Designing an antibody against a Caballeronia Roadblock/LAMTOR2 protein

An aspartate near the end of a helix stood out on the target, a Roadblock/LAMTOR2 domain-containing protein from Caballeronia. The starting antibody Fv surrounded it with arginines from both chains and a heavy-chain tyrosine.

Target sequence: MTINSEVASEPQESPPESLRTLAAHLERALDAGRNVVLMRRDAESFSVCLGNPENEDDKLKSLGTLTASTVNEILESTRAGANRLSVGDEEYRFFRSFTQIDNVGAVVFAPA

Starting Fv: VH: QVQLKESGPGLVQPSQTLSLTCTVSGFSVTNSTFNWVRQATGRGLEWMGGVRPGRGPVYNSALKSRLTITRDTSKSQVFLKMHSLQSEDTATYYCARTDYSDDTYTYSMDAWGQGTTVTVSS VL: DIQMTQSPASLSASLGETVTIECRASEDISDDLAWYQQKPGKSPQLLIYNADNLETGVPSRFSGSGSGTQYSLKINSLQSEDVASYFCQHRYLHLWTFGGGTKLELK

Predicted starting complex, target first:
Amino acid sequence: MTINSEVASEPQESPPESLRTLAAHLERALDAGRNVVLMRRDAESFSVCLGNPENEDDKLKSLGTLTASTVNEILESTRAGANRLSVGDEEYRFFRSFTQIDNVGAVVFAPA
Amino acid sequence: QVQLKESGPGLVQPSQTLSLTCTVSGFSVTNSTFNWVRQATGRGLEWMGGVRPGRGPVYNSALKSRLTITRDTSKSQVFLKMHSLQSEDTATYYCARTDYSDDTYTYSMDAWGQGTTVTVSS
Amino acid sequence: DIQMTQSPASLSASLGETVTIECRASEDISDDLAWYQQKPGKSPQLLIYNADNLETGVPSRFSGSGSGTQYSLKINSLQSEDVASYFCQHRYLHLWTFGGGTKLELK
């Protein structure tokens, strides 16, 4: 039995707010069957969207914005490729990747 | 048109098991979350639990030891089973949907049944 | 677990008045807040989602505001069909929490 299975069923010190925010968006992505997509909006903020940028028929839906500081914390606390994130009793598995949409860099978090 | 309709026994005895059915019409039950919410007379709303698309059910921690919520997609139905009923379980029971397939992601319970009243009495 | 505290618990007001109902969260909930209206004898209906977005068909005299831990529902120019109980609600991940409710009556 892995330590993640046992740890996920017990109370834990809360993750940083930035990772709790990512988890909330991953939960929405799981419910909608889509990915979380972060795209820079200006020097200080990013747009948060749900969608699948590889599917032209799947238009991105905006959920709001995050500060660049929060996004930087998310990127520092996750890795490119496969990730696991525990929040409360949930474990979120996702794949972090980078792409471009209309010449704007985008970070994609695809639930596993 | 989206419709949800709860059905159940109306009157049950203490210590018995409650079984409720929510029948859904006008959309698919596969890609939405369905919740059970109850309300004692003159009181507030209490979220009991629900079923999520493609993942296991979720429960209010105060109820989870005696509560089971399931879905049958072929019949467009959602079920609630709750054991060890007591008088404080007397309430109107609602099913409610959170829809993720609309143009707008409300992330809220945007469709409700009319409710079914359950009385727990000897 | 996040606690939602509504105030007042009950409220009486006259036709044409402006009414404000408050909802306070025990933690910052980042605008993940909904308001529901429950008319007497009826099931709840979604009124406002994401703190300030009106659901389709809701009159513009209803508005939501707030941020962080403090949120408000405002009813301008109260009408008789607004007699109802009002509930705020927060969703954290997949867990839902209702406020205790506010019963609105006409004077």

All structures and effects on binding described here were computed, and none was measured in a laboratory. Residues are numbered sequentially along each chain, without an antibody numbering scheme. Each round tried one swap on the incumbent, the best design up to that point.

Round 1. Light-chain D32T: predicted binding held about steady versus the incumbent. This CDR-L1 aspartate had formed a salt bridge with target R28, which the neutral threonine only grazed, and heavy-chain Y105 also lost its hydrogen bond to target R34. Neither link seemed essential, but with nothing gained, the starting design stayed.

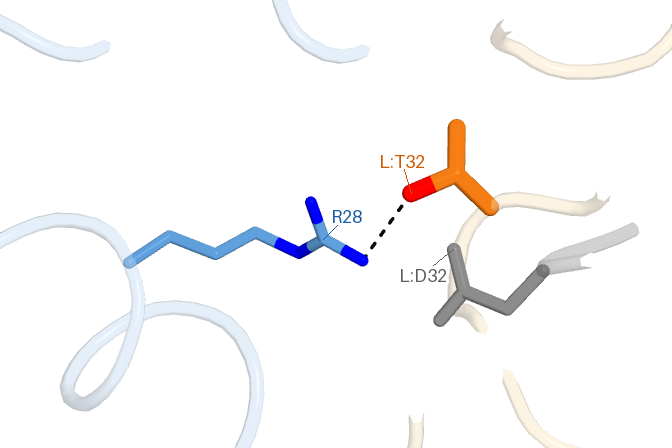
Light-chain D32T beside target R28, with the old side chain in gray, the new one in orange and the target residue in blue. In every panel, a dashed line is a polar contact in that particular model; a bond that most other predictions lack is treated as absent in the text.

Round 2. The light-chain L93N variant was predicted to bind worse. In CDR-L3, the leucine had rested against target A23, A24, V87 and Y92, a largely nonpolar patch where helix met strand. With asparagine, the antibody could not be placed reliably, perhaps because a polar amide was a poor cover for that surface. Leucine stayed.

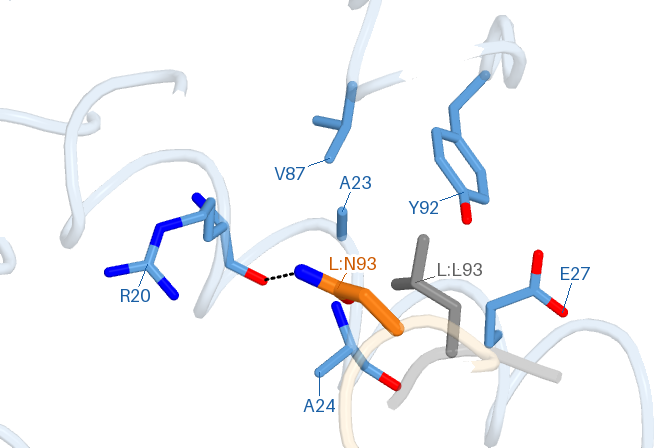
Light-chain L93N with target R20, A23, A24, E27, V87 and Y92.

Round 3. Here light-chain D28R kept modelled binding roughly level. The CDR-L1 aspartate had sat near the like charge of target E17, yet arginine found no lasting partner there. Elsewhere, heavy-chain D102 gained a salt bridge to target R34, while heavy-chain Y100 and Y107 came away from target A32 and L63, respectively. These changes may have cancelled out, and the swap was dropped.

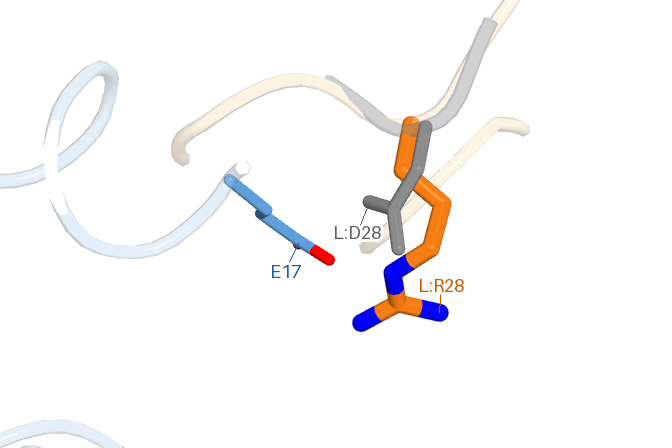
Light-chain D28R with target E17.

Round 4. If light-chain L93Q were made, the prediction went, binding would be severely compromised. The leucine's fit against target A23, A24, V87 and Y92 gave way to an uncertain complex. Glutamine has more reach than asparagine, so the setback with both amides suggested that this patch favored a hydrophobic side chain. The incumbent stood.

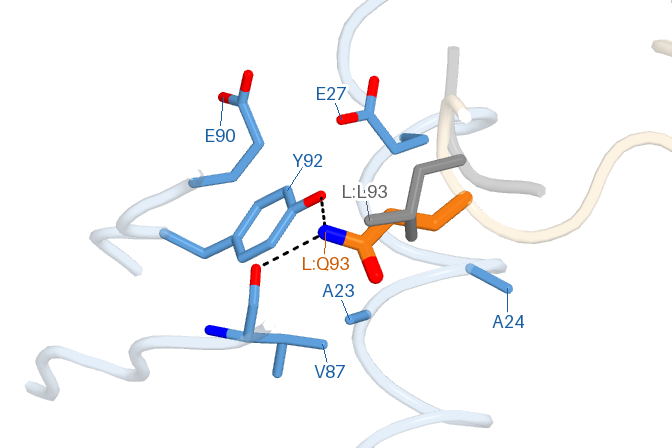
Light-chain L93Q with target A23, A24, E27, V87, E90 and Y92.

Round 5. Heavy-chain N31R: computed binding stayed close to the incumbent's. Neither residue at this CDR-H1 position made a consistent contact with the target, so the added charge apparently had nothing to pair with. The hydrogen bond from heavy-chain Y105 to target R34 again vanished at little evident cost. The swap was not kept.

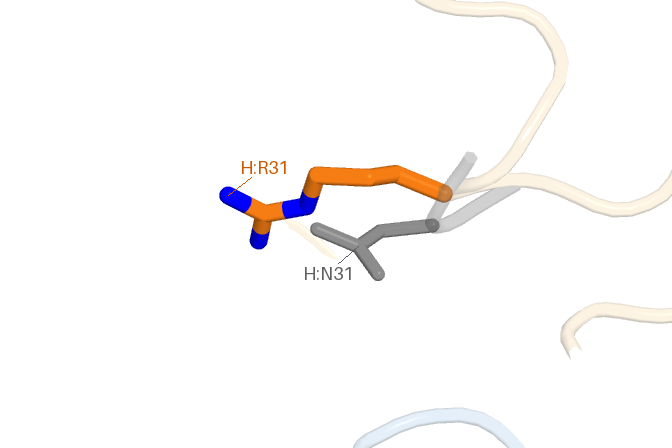
Heavy-chain N31R, with no target residue near enough to be drawn.

Round 6. The heavy-chain P53M variant was predicted to bind about equally well. Proline in CDR-H2 had only brushed target D31, and the longer methionine did no more. Light-chain R91 picked up a salt bridge to target E27, but the starting design remained the incumbent.

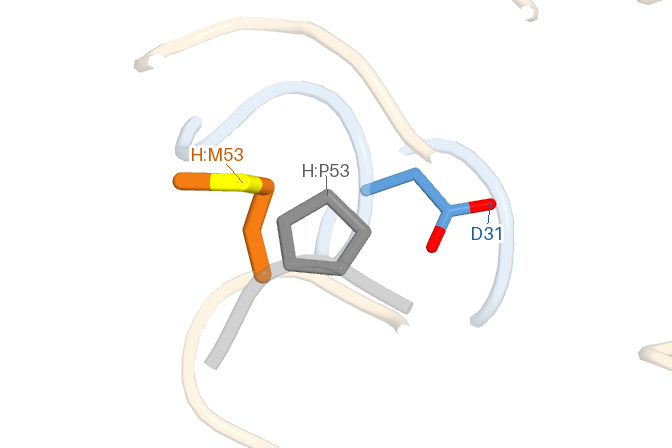
Heavy-chain P53M with target D31.

Round 7. Here heavy-chain R52Y left predicted binding about where it was. The CDR-H2 arginine had formed salt bridges with target E27 and E90, whereas tyrosine leaned on target D31 and the antibody shifted. Heavy-chain G54 gained a backbone-to-backbone hydrogen bond with that aspartate, while CDR-H3 gave up contacts with target R34, K61 and L63. The new arrangement seemed to compensate for the lost bridges and no more, so arginine stayed.

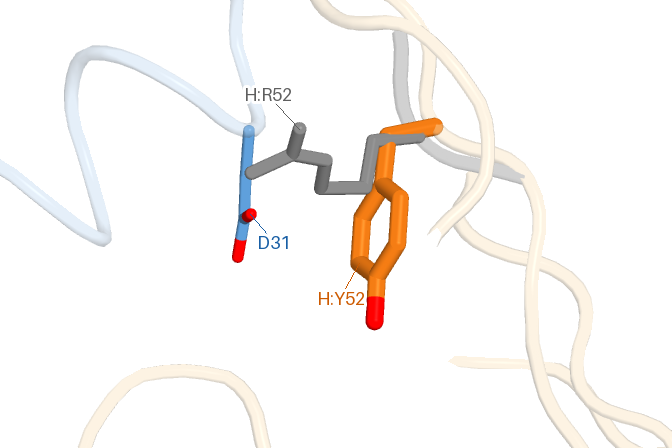
Heavy-chain R52Y with target D31, the old binder superimposed on the new placement.

Round 8. If light-chain H94Q were made, binding would be expected to suffer badly. The CDR-L3 histidine had lain against target E90, and glutamine yielded no dependable model of the complex. Both side chains can form hydrogen bonds, so the flat ring may have been what mattered. Histidine was retained.

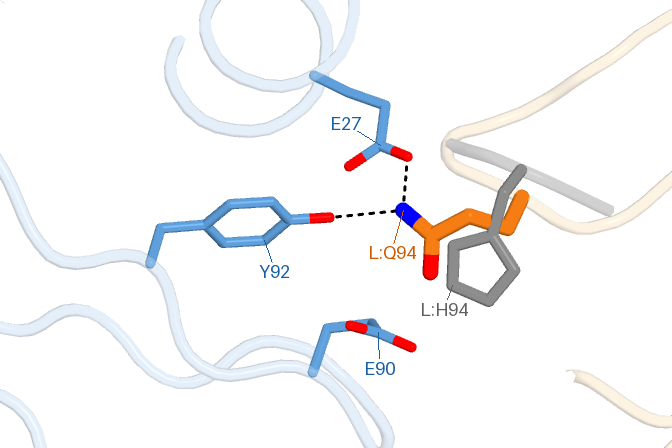
Light-chain H94Q with target E27, E90 and Y92.

Round 9. Heavy-chain Y100F: predicted binding improved over the incumbent. Removing the hydroxyl cost this CDR-H3 residue its hydrogen bond to target D31, but the ring still pressed against target D31 and A32. The antibody resettled: heavy-chain R55 traded its salt bridge with target D31 for one with E90, and heavy-chain K64, in the framework, paired with target D89. Heavy-chain Y105 reached target L50 while losing its hydrogen bond to R34. The hydroxyl may have held the antibody in a less favorable position. This variant became the incumbent.

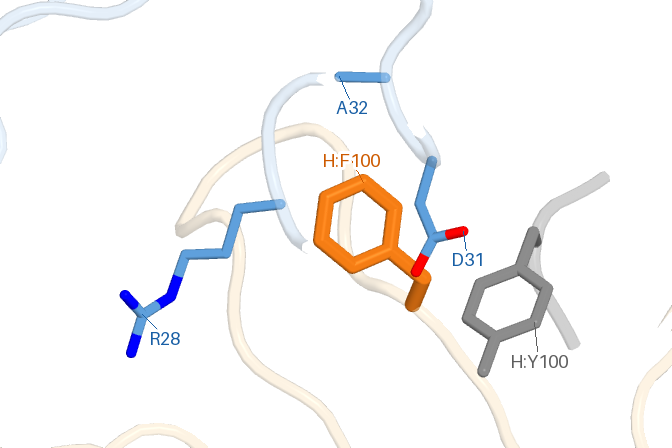
Heavy-chain Y100F with target R28, D31 and A32, the old binder superimposed on the new placement.

Round 10. The heavy-chain Y105R variant bound worse in the model. This CDR-H3 tyrosine had made a backbone hydrogen bond with target R28 and spread across target A32, L50, K61 and L63. Arginine kept none of that, plausibly because a positive charge suited neither the nonpolar surface nor its basic neighbors. New salt bridges elsewhere, including heavy-chain D103 to target R34, did not make up the difference, and tyrosine stayed.

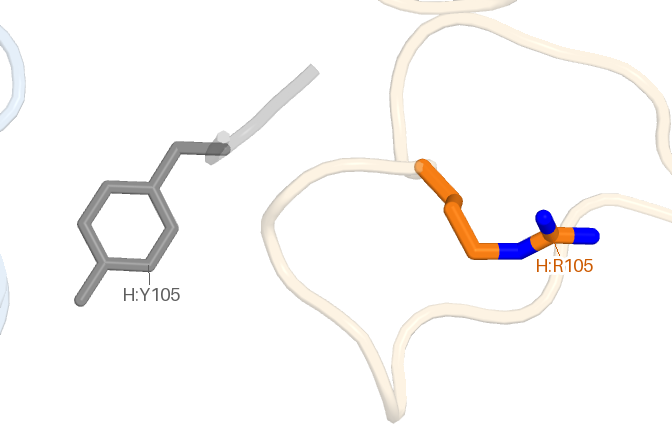
Heavy-chain Y105R, the old binder superimposed on the new placement, with no target residue near enough to be drawn.

Round 11. Here heavy-chain F100K lowered predicted binding sharply. Phenylalanine had covered target D31 and A32, but with lysine no trustworthy arrangement emerged. A positive charge beside an aspartate can look attractive, yet this position appeared to depend on the broad ring that tyrosine and phenylalanine share. Phenylalanine remained.

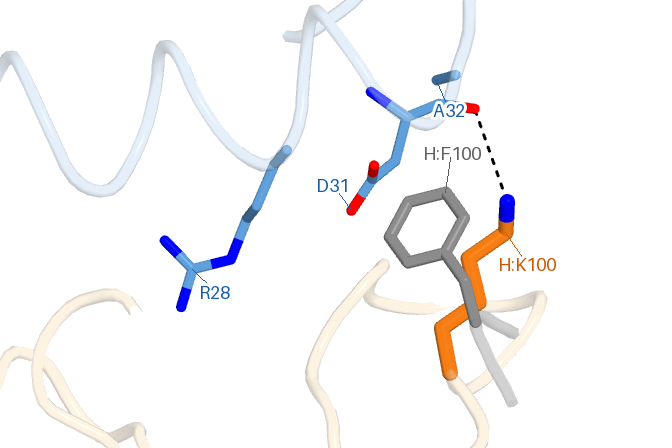
Heavy-chain F100K with target R28, D31 and A32.

Round 12. If heavy-chain T104Y were made, the model indicated, binding would be much weaker. The CDR-H3 threonine had only skimmed target K61 and L63, and the tyrosine variant could not be positioned with any certainty. Such faint contacts did not explain so large a loss, though a bulky ring might have disturbed the loop's shape. The swap was discarded.

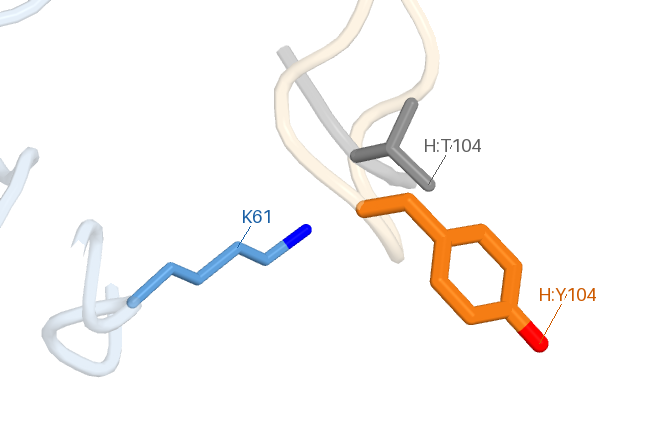
Heavy-chain T104Y with target K61.

Round 13. Heavy-chain Y105W: computed binding deteriorated versus the incumbent. Tryptophan still lay against target A32, L50 and K61, but lacked tyrosine's contact with target L63 and its backbone hydrogen bond with target R28. Heavy-chain D103 also lost a backbone hydrogen bond with target K61. Together with the arginine result, this suggested a surface suited to tyrosine's particular size and shape. The incumbent stood.

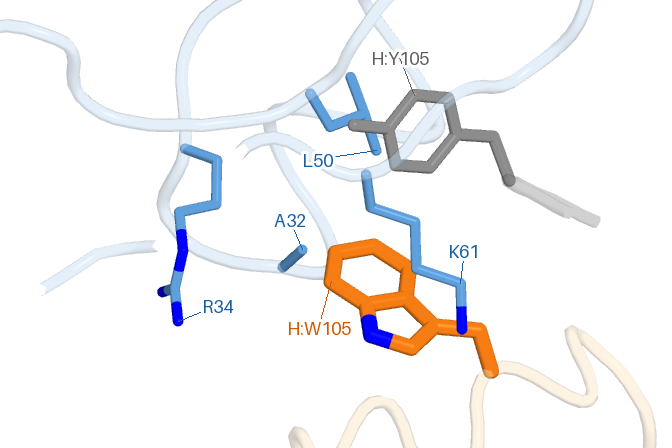
Heavy-chain Y105W with target A32, R34, L50 and K61, the old binder superimposed on the new placement.

Round 14. The light-chain S30E variant was predicted to bind better. Serine in CDR-L1 had made no persistent contact, whereas glutamate formed a salt bridge with target R28 and both touched and hydrogen-bonded to target H25. Its extra length and negative charge probably let it span the gap. CDR-L3 gained too, with light-chain Y92 meeting target A24, light-chain L93 meeting target R20, and light-chain H94 hydrogen-bonding to target E27. The swap joined heavy-chain Y100F in the incumbent.

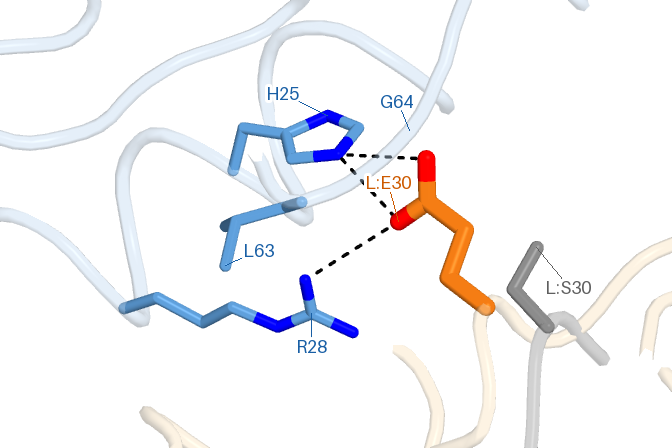
Light-chain S30E with target H25, R28, L63 and G64.

Round 15. Here light-chain R91Y raised predicted binding. This CDR-L3 arginine had begun with a salt bridge to target D31 but by now only grazed it, and tyrosine made similarly light contact with target R28. The benefit may therefore have been indirect: heavy-chain R52 regained its salt bridge to target E27, while heavy-chain P53 and R55 settled against target D31 and L30, respectively. Light-chain E27 also escaped the like charge of target E17, although light-chain E30 lost its hydrogen bond to target H25 and its bridge to R28. The swap was kept.

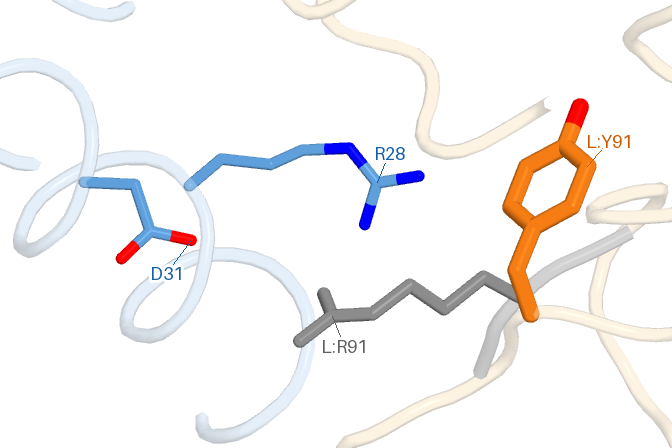
Light-chain R91Y with target R28 and D31.

The best design overall carried heavy-chain Y100F with light-chain S30E and R91Y, and it was predicted to bind far better than the start.

Final Fv: VH: QVQLKESGPGLVQPSQTLSLTCTVSGFSVTNSTFNWVRQATGRGLEWMGGVRPGRGPVYNSALKSRLTITRDTSKSQVFLKMHSLQSEDTATYYCARTDFSDDTYTYSMDAWGQGTTVTVSS VL: DIQMTQSPASLSASLGETVTIECRASEDIEDDLAWYQQKPGKSPQLLIYNADNLETGVPSRFSGSGSGTQYSLKINSLQSEDVASYFCQHYYLHLWTFGGGTKLELK

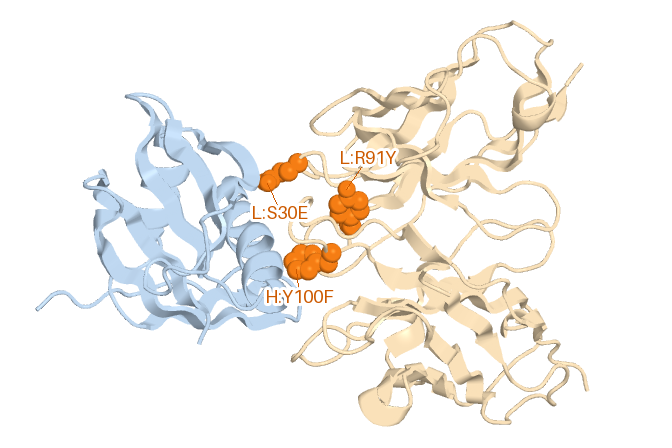
The whole final complex, with the target in pale blue, the binder in pale orange and the side chains that differ from the start as orange spheres.

What did this target want from a binder? The predictions favored well-fitted hydrophobic and aromatic side chains at the core of the interface: leucine at light-chain 93 against target A23, A24 and V87, phenylalanine at heavy-chain 100 over target R28, D31 and A32, and tyrosine at heavy-chain 105 across target A32, L50, K61 and L63. They also preferred histidine at light-chain 94, beside target D89 and E90, and tyrosine over arginine at light-chain 91.

Around that core, heavy-chain R52, R55 and K64 met the target's acidic E27, D31, D89 and E90, while light-chain E27 and D32 paired with target R20 and R28. Individual salt bridges seemed negotiable, since heavy-chain R52 and light-chain D32 could each be replaced with little predicted effect. Glutamate was favored over serine at light-chain 30, though it ended up hydrogen-bonded to target T21 and close to the like charge of target E17.

The predictions argued against amides at light-chain 93, glutamine at light-chain 94, positive charges in place of the rings at heavy-chain 100 and 105, and extra aromatic bulk at heavy-chain 104 and 105.